# Editing a minibinder against the Arp2/3 complex 41 kDa subunit

A tryptophan on a strand of the target offers a binder both its backbone, for pairing, and its broad indole ring. The target is the 41 kDa subunit of the Arp2/3 complex from Rhabditida, and the sequence used here may be only part of the protein.

Target sequence: MVQASVSPPVPHWELGIGSIACHAWNKDRTQIAVSPSNNEIHIFEKSGDCWRSIHILTEHDLLITGIDWAPDTNRIVSCSHDKNAFVWTFDPKQGQWKPELVWIRTKSGSNLCKVVTKRK

Starting minibinder, 93 residues: RRRSYRAFVDYDAASADPDEAIALLQVSPAGDANPPVTSVLAELPLDRPEQTLTVPVPDPDGRELHPVRVTIPVPADLDGRGREVEAVEADDQ

This is the structural model for those sequences.
Amino acid sequence: MVQASVSPPVPHWELGIGSIACHAWNKDRTQIAVSPSNNEIHIFEKSGDCWRSIHILTEHDLLITGIDWAPDTNRIVSCSHDKNAFVWTFDPKQGQWKPELVWIRTKSGSNLCKVVTKRK
Amino acid sequence: RRRSYRAFVDYDAASADPDEAIALLQVSPAGDANPPVTSVLAELPLDRPEQTLTVPVPDPDGRELHPVRVTIPVPADLDGRGREVEAVEADDQ
Repeated sequence: MVQASVSPPVPHWELGIGSIACHAWNKDRTQIAVSPSNNEIHIFEKSGDCWRSIHILTEHDLLITGIDWAPDTNRIVSCSHDKNAFVWTFDPKQGQWKPELVWIRTKSGSNLCKVVTKRK
Repeated sequence: RRRSYRAFVDYDAASADPDEAIALLQVSPAGDANPPVTSVLAELPLDRPEQTLTVPVPDPDGRELHPVRVTIPVPADLDGRGREVEAVEADDQ
């Protein structure tokens, strides 16, 4: 007997990167930035009916603790246990994300990523 | 002896397609300090109260993959907050 409420399969993709410490979506949800519990940021993009890694951003020295993707400027902000934060801007001429070190003038470093993301 | 599983989902509803959400799903064996984690992106239709999918999850020693059925509720409020969801081994032997 066939059940009348059988649901169609849910499209899904394994990312192949293990655990994810943090992530952020771009504005239109066509790309996701993920950090696989290390010092890298992987950008996955939807192309057709697949998700593929298209960029790996490597400027931090230690575990990345926060990522945010600013929808209005299309900039990515990342923070790490290395006590640095970077703002990443996509350069379409070179096809690359370009990092800029963010200098935070605070007397407390405990909320570095939150302070940076609040300004962007 | 049957192994327990844990699954966590993060939703994001601000997609260009109002009929779907994008979910980031992480599934692992329960009870271990550093379990192997399977990370999955799922496109969840929003026309149903829950969605079900099966993902392969490795044993803690990595020798065998087990199919794990995950039941993901489709919340009315897709504000990106993560939640734990039901995960059970699909092959009950």

Every structure and outcome below is a computed prediction, and none has been tested by experiment.

That tryptophan is Trp13. The binder's third strand runs alongside it, with Ser39, Leu41 and Glu43 making backbone hydrogen bonds to target Leu15, Trp13 and Pro11, respectively. The binder's first and second strands cover target Ile20, His23 and Trp25, while its fourth lies over target Val10, His12 and Glu14. Each step applies an edit, chosen by a script, to the best design so far.

## Step 1: threonine 38 to valine

Binder Thr38, on the third strand, rests against target Glu14. Changing it to valine is predicted to be neutral, so threonine stays. Valine has nearly the same shape and keeps the contact, which suggests that the hydroxyl adds little.

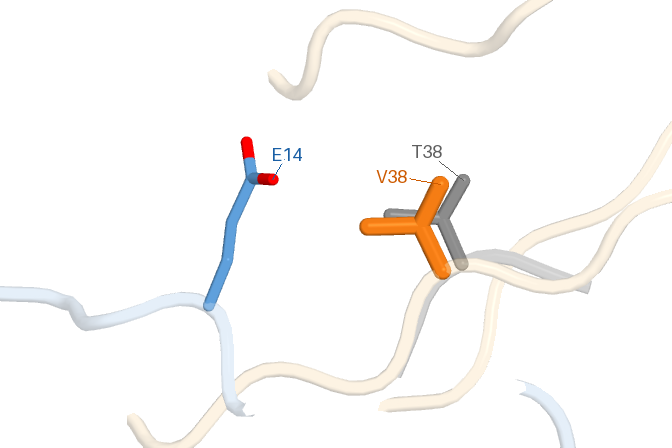
Threonine 38 (gray) to valine (orange), with target Glu14 in blue. The close-ups each come from a single predicted structure, whose polar contacts are dashed; the description keeps to bonds found in a majority of the models.

## Step 2: leucine 53 to phenylalanine

On the fourth strand, binder Leu53 lies against target His12. Phenylalanine here is predicted to stabilize the complex and is carried forward. The ring reaches target Val10 as well as His12, and binder Ala14 gains contact with target Arg29. A broader, flatter side chain probably covers this patch more fully.

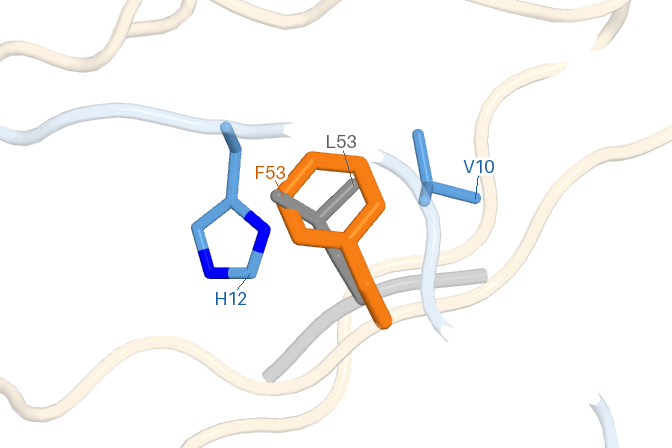
Leucine 53 to phenylalanine, with target Val10 and His12.

## Step 3: serine 15 to alanine

Binder Ser15 sits in a loop and only grazes target Arg29. With alanine, predicted affinity is about the same, and the edit is dropped. Alanine brushes target Lys27 and Arg29, while binder Ala14 loses its Arg29 contact. These light contacts seem to matter little.

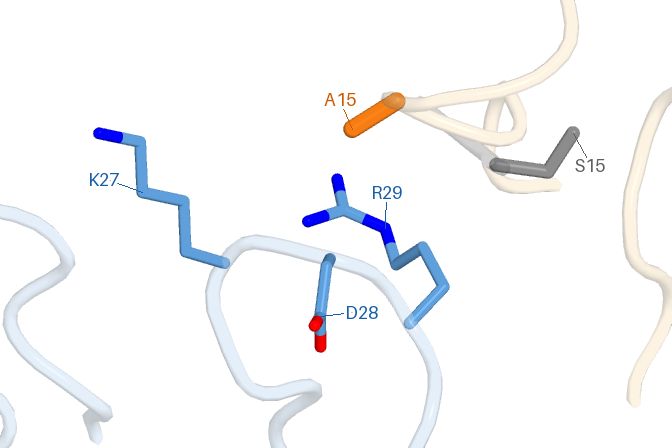
Serine 15 to alanine, with target Lys27, Asp28 and Arg29.

## Step 4: isoleucine 22 to leucine

Binder Ile22, on the second strand, contacts target Trp25 and Arg29. Leucine is expected to enhance affinity and joins the best design so far. It meets the same residues, although binder Ala14 parts from target Arg29 and binder Leu41 from target Ile32. The contacts do not explain the gain, but branching farther from the backbone may fit the indole better.

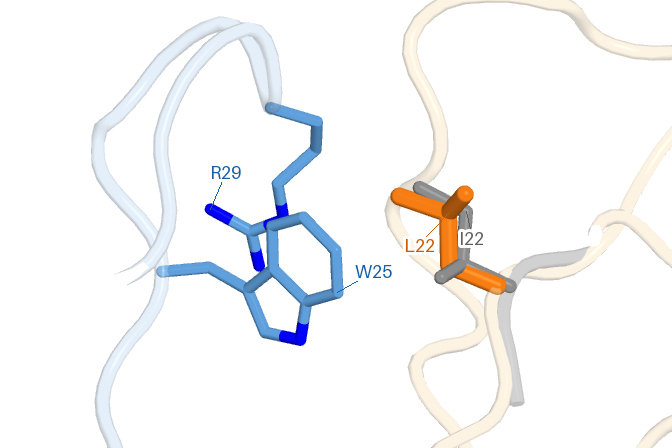
Isoleucine 22 to leucine, with target Trp25 and Arg29.

## Step 5: leucine 44 to alanine

Binder Leu44, on the third strand, makes only glancing contact with target Val10. Trimming it to alanine is predicted to be deleterious, so leucine stays. Alanine has no lasting target contact, and binder Glu43 and Pro45 lose their packing against target Pro11 and Val10, respectively. Binder Ser15 gains a hydrogen bond to the backbone of target Asp28. Leucine may help hold its neighbours in place.

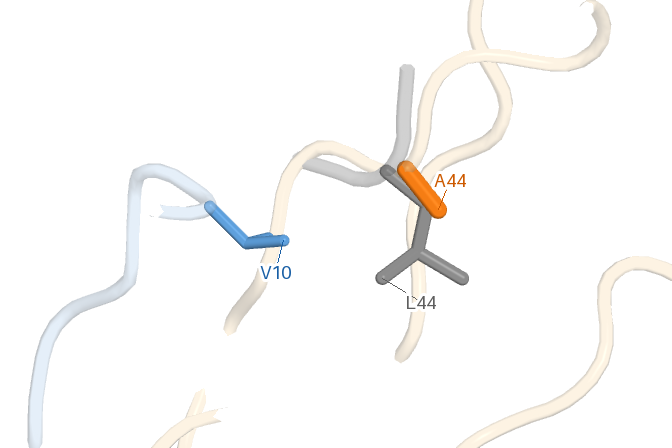
Leucine 44 to alanine, with target Val10.

## Step 6: serine 39 to methionine

Binder Ser39, on the third strand, pairs with target Leu15, lies against Leu15 and Ile20, and hydrogen-bonds to the backbone of Gly18. With methionine, predicted affinity decreases sharply, and the edit is discarded.

Methionine keeps the pairing and touches target Ile17 and Ile20, but the Gly18 bond is gone. Binder Gln26 also loses its hold on target Ile20, and binder Val40 on target Glu14. The longer side chain probably crowds a space suited to a small hydrogen-bond donor.

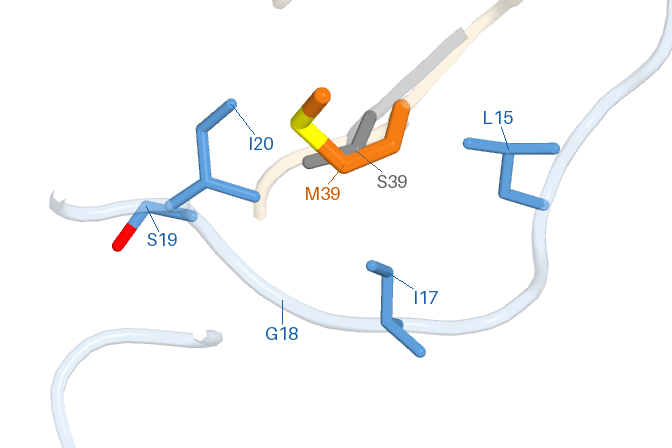
Serine 39 to methionine, with target Leu15, Ile17, Gly18, Ser19 and Ile20.

## Step 7: glutamine 26 to glycine

From the second strand, binder Gln26 leans on target Ile20 and hydrogen-bonds to its backbone. Glycine is predicted to destabilize the complex greatly and is not kept. Both interactions vanish, as does the contact of binder Val40 with target Glu14. A new bond from binder Ser15 to the backbone of target Asp28 does not compensate. Glutamine likely anchors this edge, and glycine may also loosen the strand.

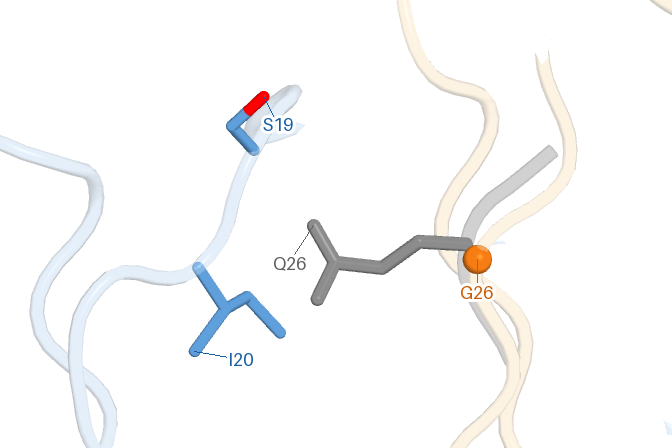
Glutamine 26 to glycine, with target Ser19 and Ile20.

## Step 8: alanine 42 to valine

Binder Ala42, on the third strand, sits against target His12. The valine variant is about level by the score, so alanine remains. Valine skims target Val10, Pro11 and His12, while binder Val40 loses target Glu14. The extra bulk seems to be tolerated without improving the fit.

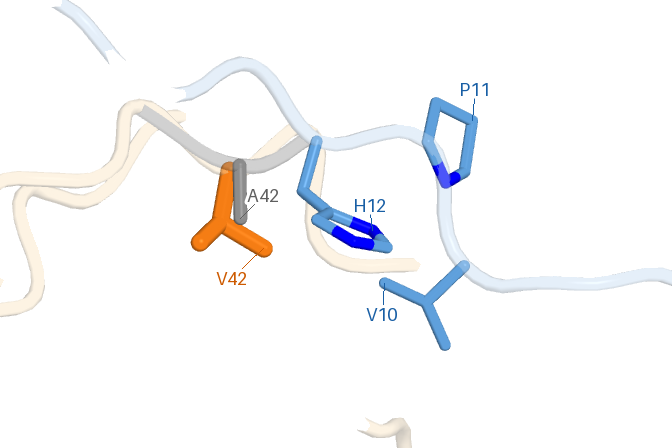
Alanine 42 to valine, with target Val10, Pro11 and His12.

## Step 9: valine 40 to methionine

Binder Val40, on the third strand, contacts target His12 and Glu14. Methionine is expected to reduce affinity and is set aside. It makes only faint contacts from target His12 through Leu15. Binder Pro56 loses target Glu14, though binder Leu41 regains target Ile32. Compact, beta-branched valine probably supports the strand and fits more snugly than a flexible chain.

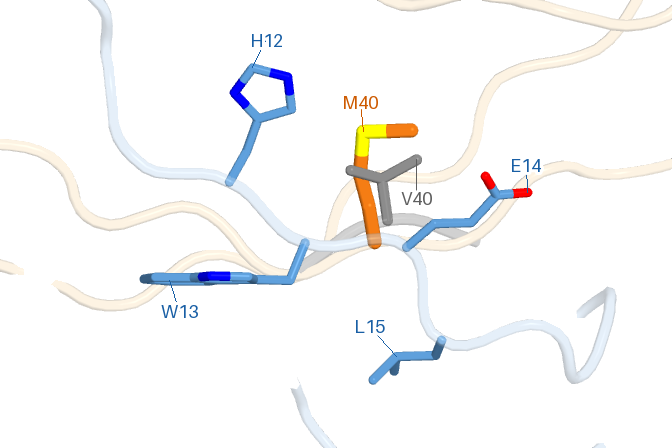
Valine 40 to methionine, with target His12, Trp13, Glu14 and Leu15.

## Step 10: phenylalanine 53 to tyrosine

Binder Phe53 spans target Val10 and His12, and tyrosine adds a hydroxyl to its ring. The variant is inferior by the score, so phenylalanine stays. Tyrosine touches the same residues, while binder Val40 gains target Trp13 and binder Leu22 loses target Arg29. These shifts give no clear cause, but the hydroxyl may be costly to shield from water.

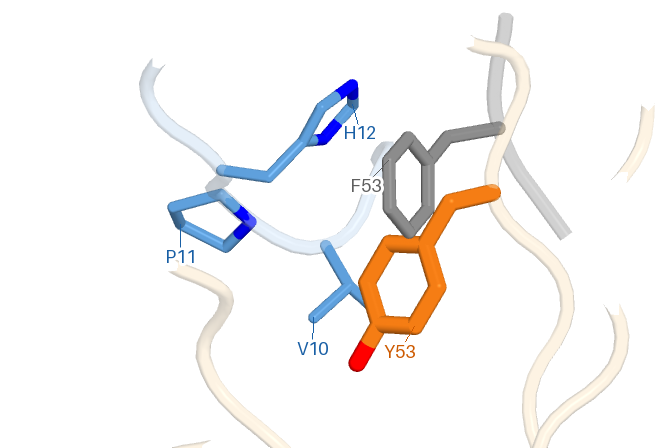
Phenylalanine 53 to tyrosine, with target Val10, Pro11 and His12.

## Step 11: proline 56 to leucine

Binder Pro56, on the fourth strand, rests on target Glu14. Leucine leaves predicted affinity essentially unchanged and is not adopted. It only brushes Glu14, which suggests that close packing here contributes little.

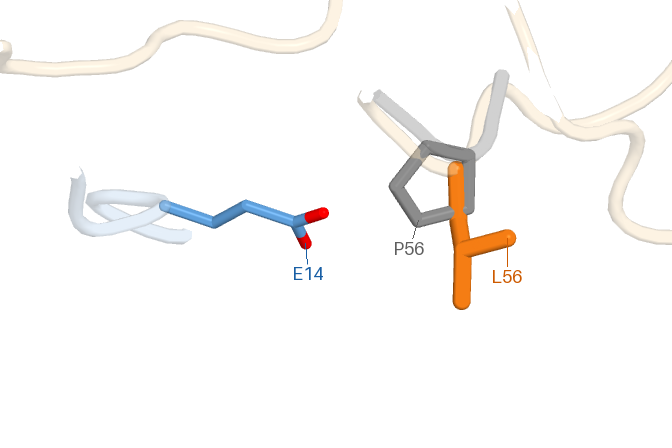
Proline 56 to leucine, with target Glu14.

## Step 12: glutamine 51 to arginine

Binder Gln51, on the fourth strand, contacts target Val10. Arginine is predicted to be neutral, and the best design so far stands. The side chain still meets Val10, although binder Pro45 no longer does. The added charge appears to find no partner on this nonpolar spot.

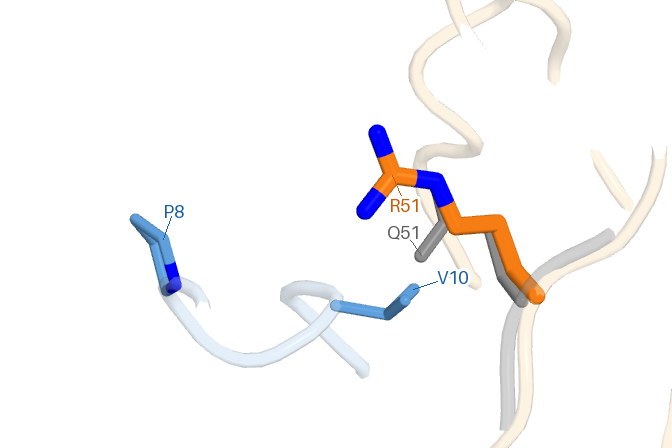
Glutamine 51 to arginine, with target Pro8 and Val10.

## Step 13: leucine 44 to threonine

Binder Leu44, lightly touching target Val10, now becomes threonine. This is predicted to be strongly deleterious, and leucine is retained. Threonine still grazes Val10, while binder Pro45 loses that contact. The same loss is harmless in step 12, so the contacts do not explain the result. Together with alanine, it suggests that leucine's nonpolar bulk supports the binder's own local structure.

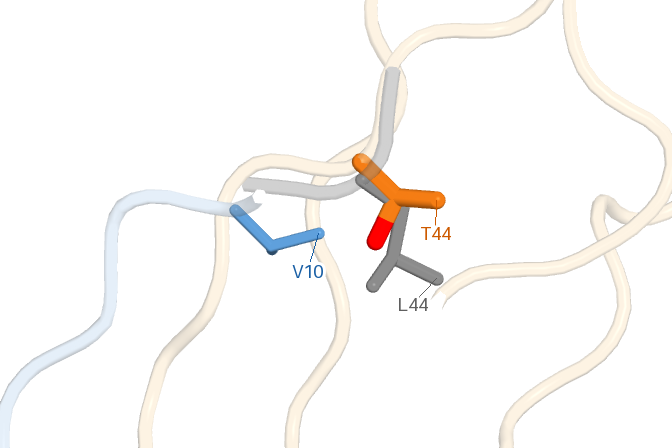
Leucine 44 to threonine, with target Val10.

## Step 14: glutamine 51 to asparagine

Binder Gln51, against target Val10, is shortened by one methylene to asparagine. Predicted affinity increases, and the edit is carried forward. Asparagine keeps the Val10 contact, binder Pro45 loses it, and binder Leu41 regains target Ile32. A short amide may let the sheet settle better than glutamine or arginine does, though the contacts leave this uncertain.

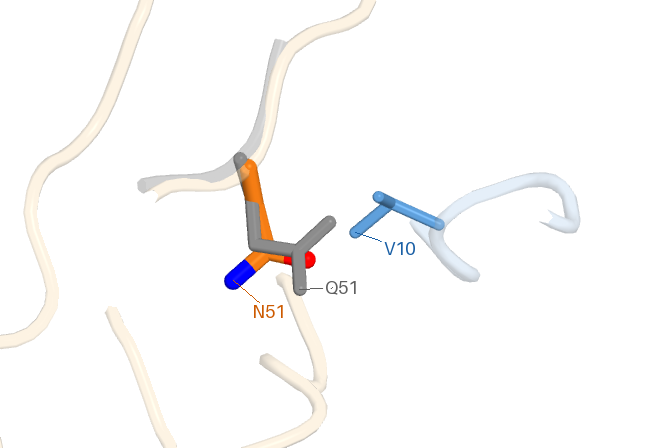
Glutamine 51 to asparagine, with target Val10.

## Step 15: arginine 48 to glutamate

Binder Arg48, in a loop, hydrogen-bonds to the backbone of target Pro8. Reversing its charge with glutamate is expected to have little effect on affinity, so arginine stays. Glutamate gives up the bond and just reaches target Ser7. A bond at the rim, in competition with water, is probably worth little.

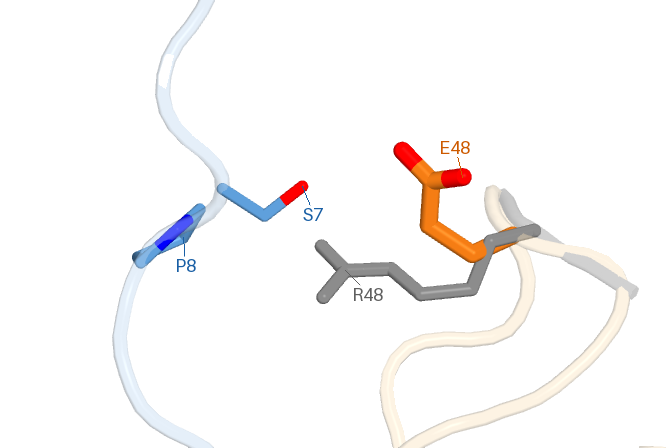
Arginine 48 to glutamate, with target Ser7 and Pro8.

## Step 16: arginine 81 to aspartate

Binder Arg81, in another loop, skims target His23. Aspartate is neither superior nor inferior by the score and is not kept. It makes no persistent target contact, while binder Asp12 gains one with target Arg29. Position 81 seems peripheral to the interface.

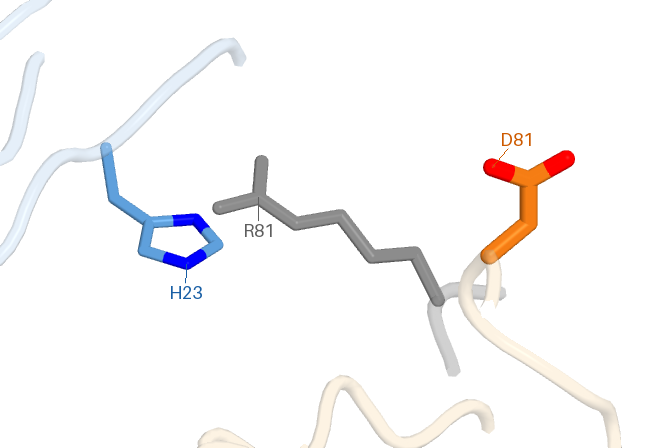
Arginine 81 to aspartate, with target His23.

## Step 17: phenylalanine 53 to glutamate

The ring of binder Phe53, over target Val10 and His12, gives way to glutamate. The edit is predicted to destabilize the complex severely and is rejected. The variant cannot be placed reliably on the target, so its contacts are unknown. Losing the ring and putting a charge beside nonpolar Val10 is a plausible cause.

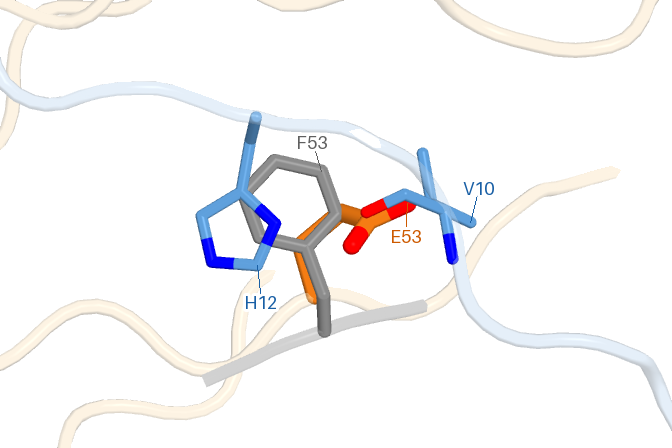
Phenylalanine 53 to glutamate, laid onto the earlier design's pose, with target Val10 and His12.

## The design with Leu22, Asn51 and Phe53

The overall best design is the one from step 14: RRRSYRAFVDYDAASADPDEALALLQVSPAGDANPPVTSVLAELPLDRPENTFTVPVPDPDGRELHPVRVTIPVPADLDGRGREVEAVEADDQ

It carries leucine 53 to phenylalanine, isoleucine 22 to leucine and glutamine 51 to asparagine. It is far superior to the start by the score, and its interface is predicted with confidence.

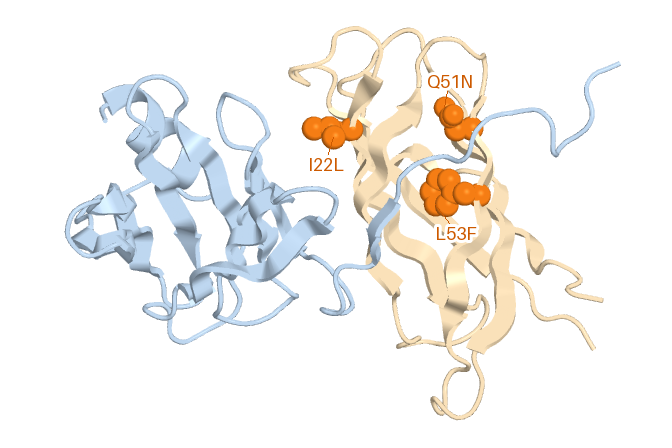
The whole final complex, with the target pale blue, the binder pale orange and the side chains that differ from the start as orange spheres.

The predictions favor a binder strand that pairs with the target backbone from Pro11 to Leu15. Along it, binder Leu41 nestles among target Leu15, Trp25, Ile32 and Trp51, and binder Glu43 forms a salt bridge with target Lys46. Binder Asp12 forms another with target Arg29. No step edits these binder residues, so their importance is inferred from the structure alone.

Around target Gly18 and Ile20, the predictions favor binder side chains that hydrogen-bond to the backbone: a small serine at 39 and a glutamine at 26. For packing, they favor phenylalanine at binder position 53, leucine at 22, compact valine at 40 and short asparagine at 51. Leucine is also preferred at 44, despite its faint target contact.

Binder positions 15, 38, 42, 48, 56 and 81 tolerate the edits tried. The changes to avoid are methionine at 39 or 40, glycine at 26, a small or polar residue at 44, and a hydroxyl or negative charge at 53.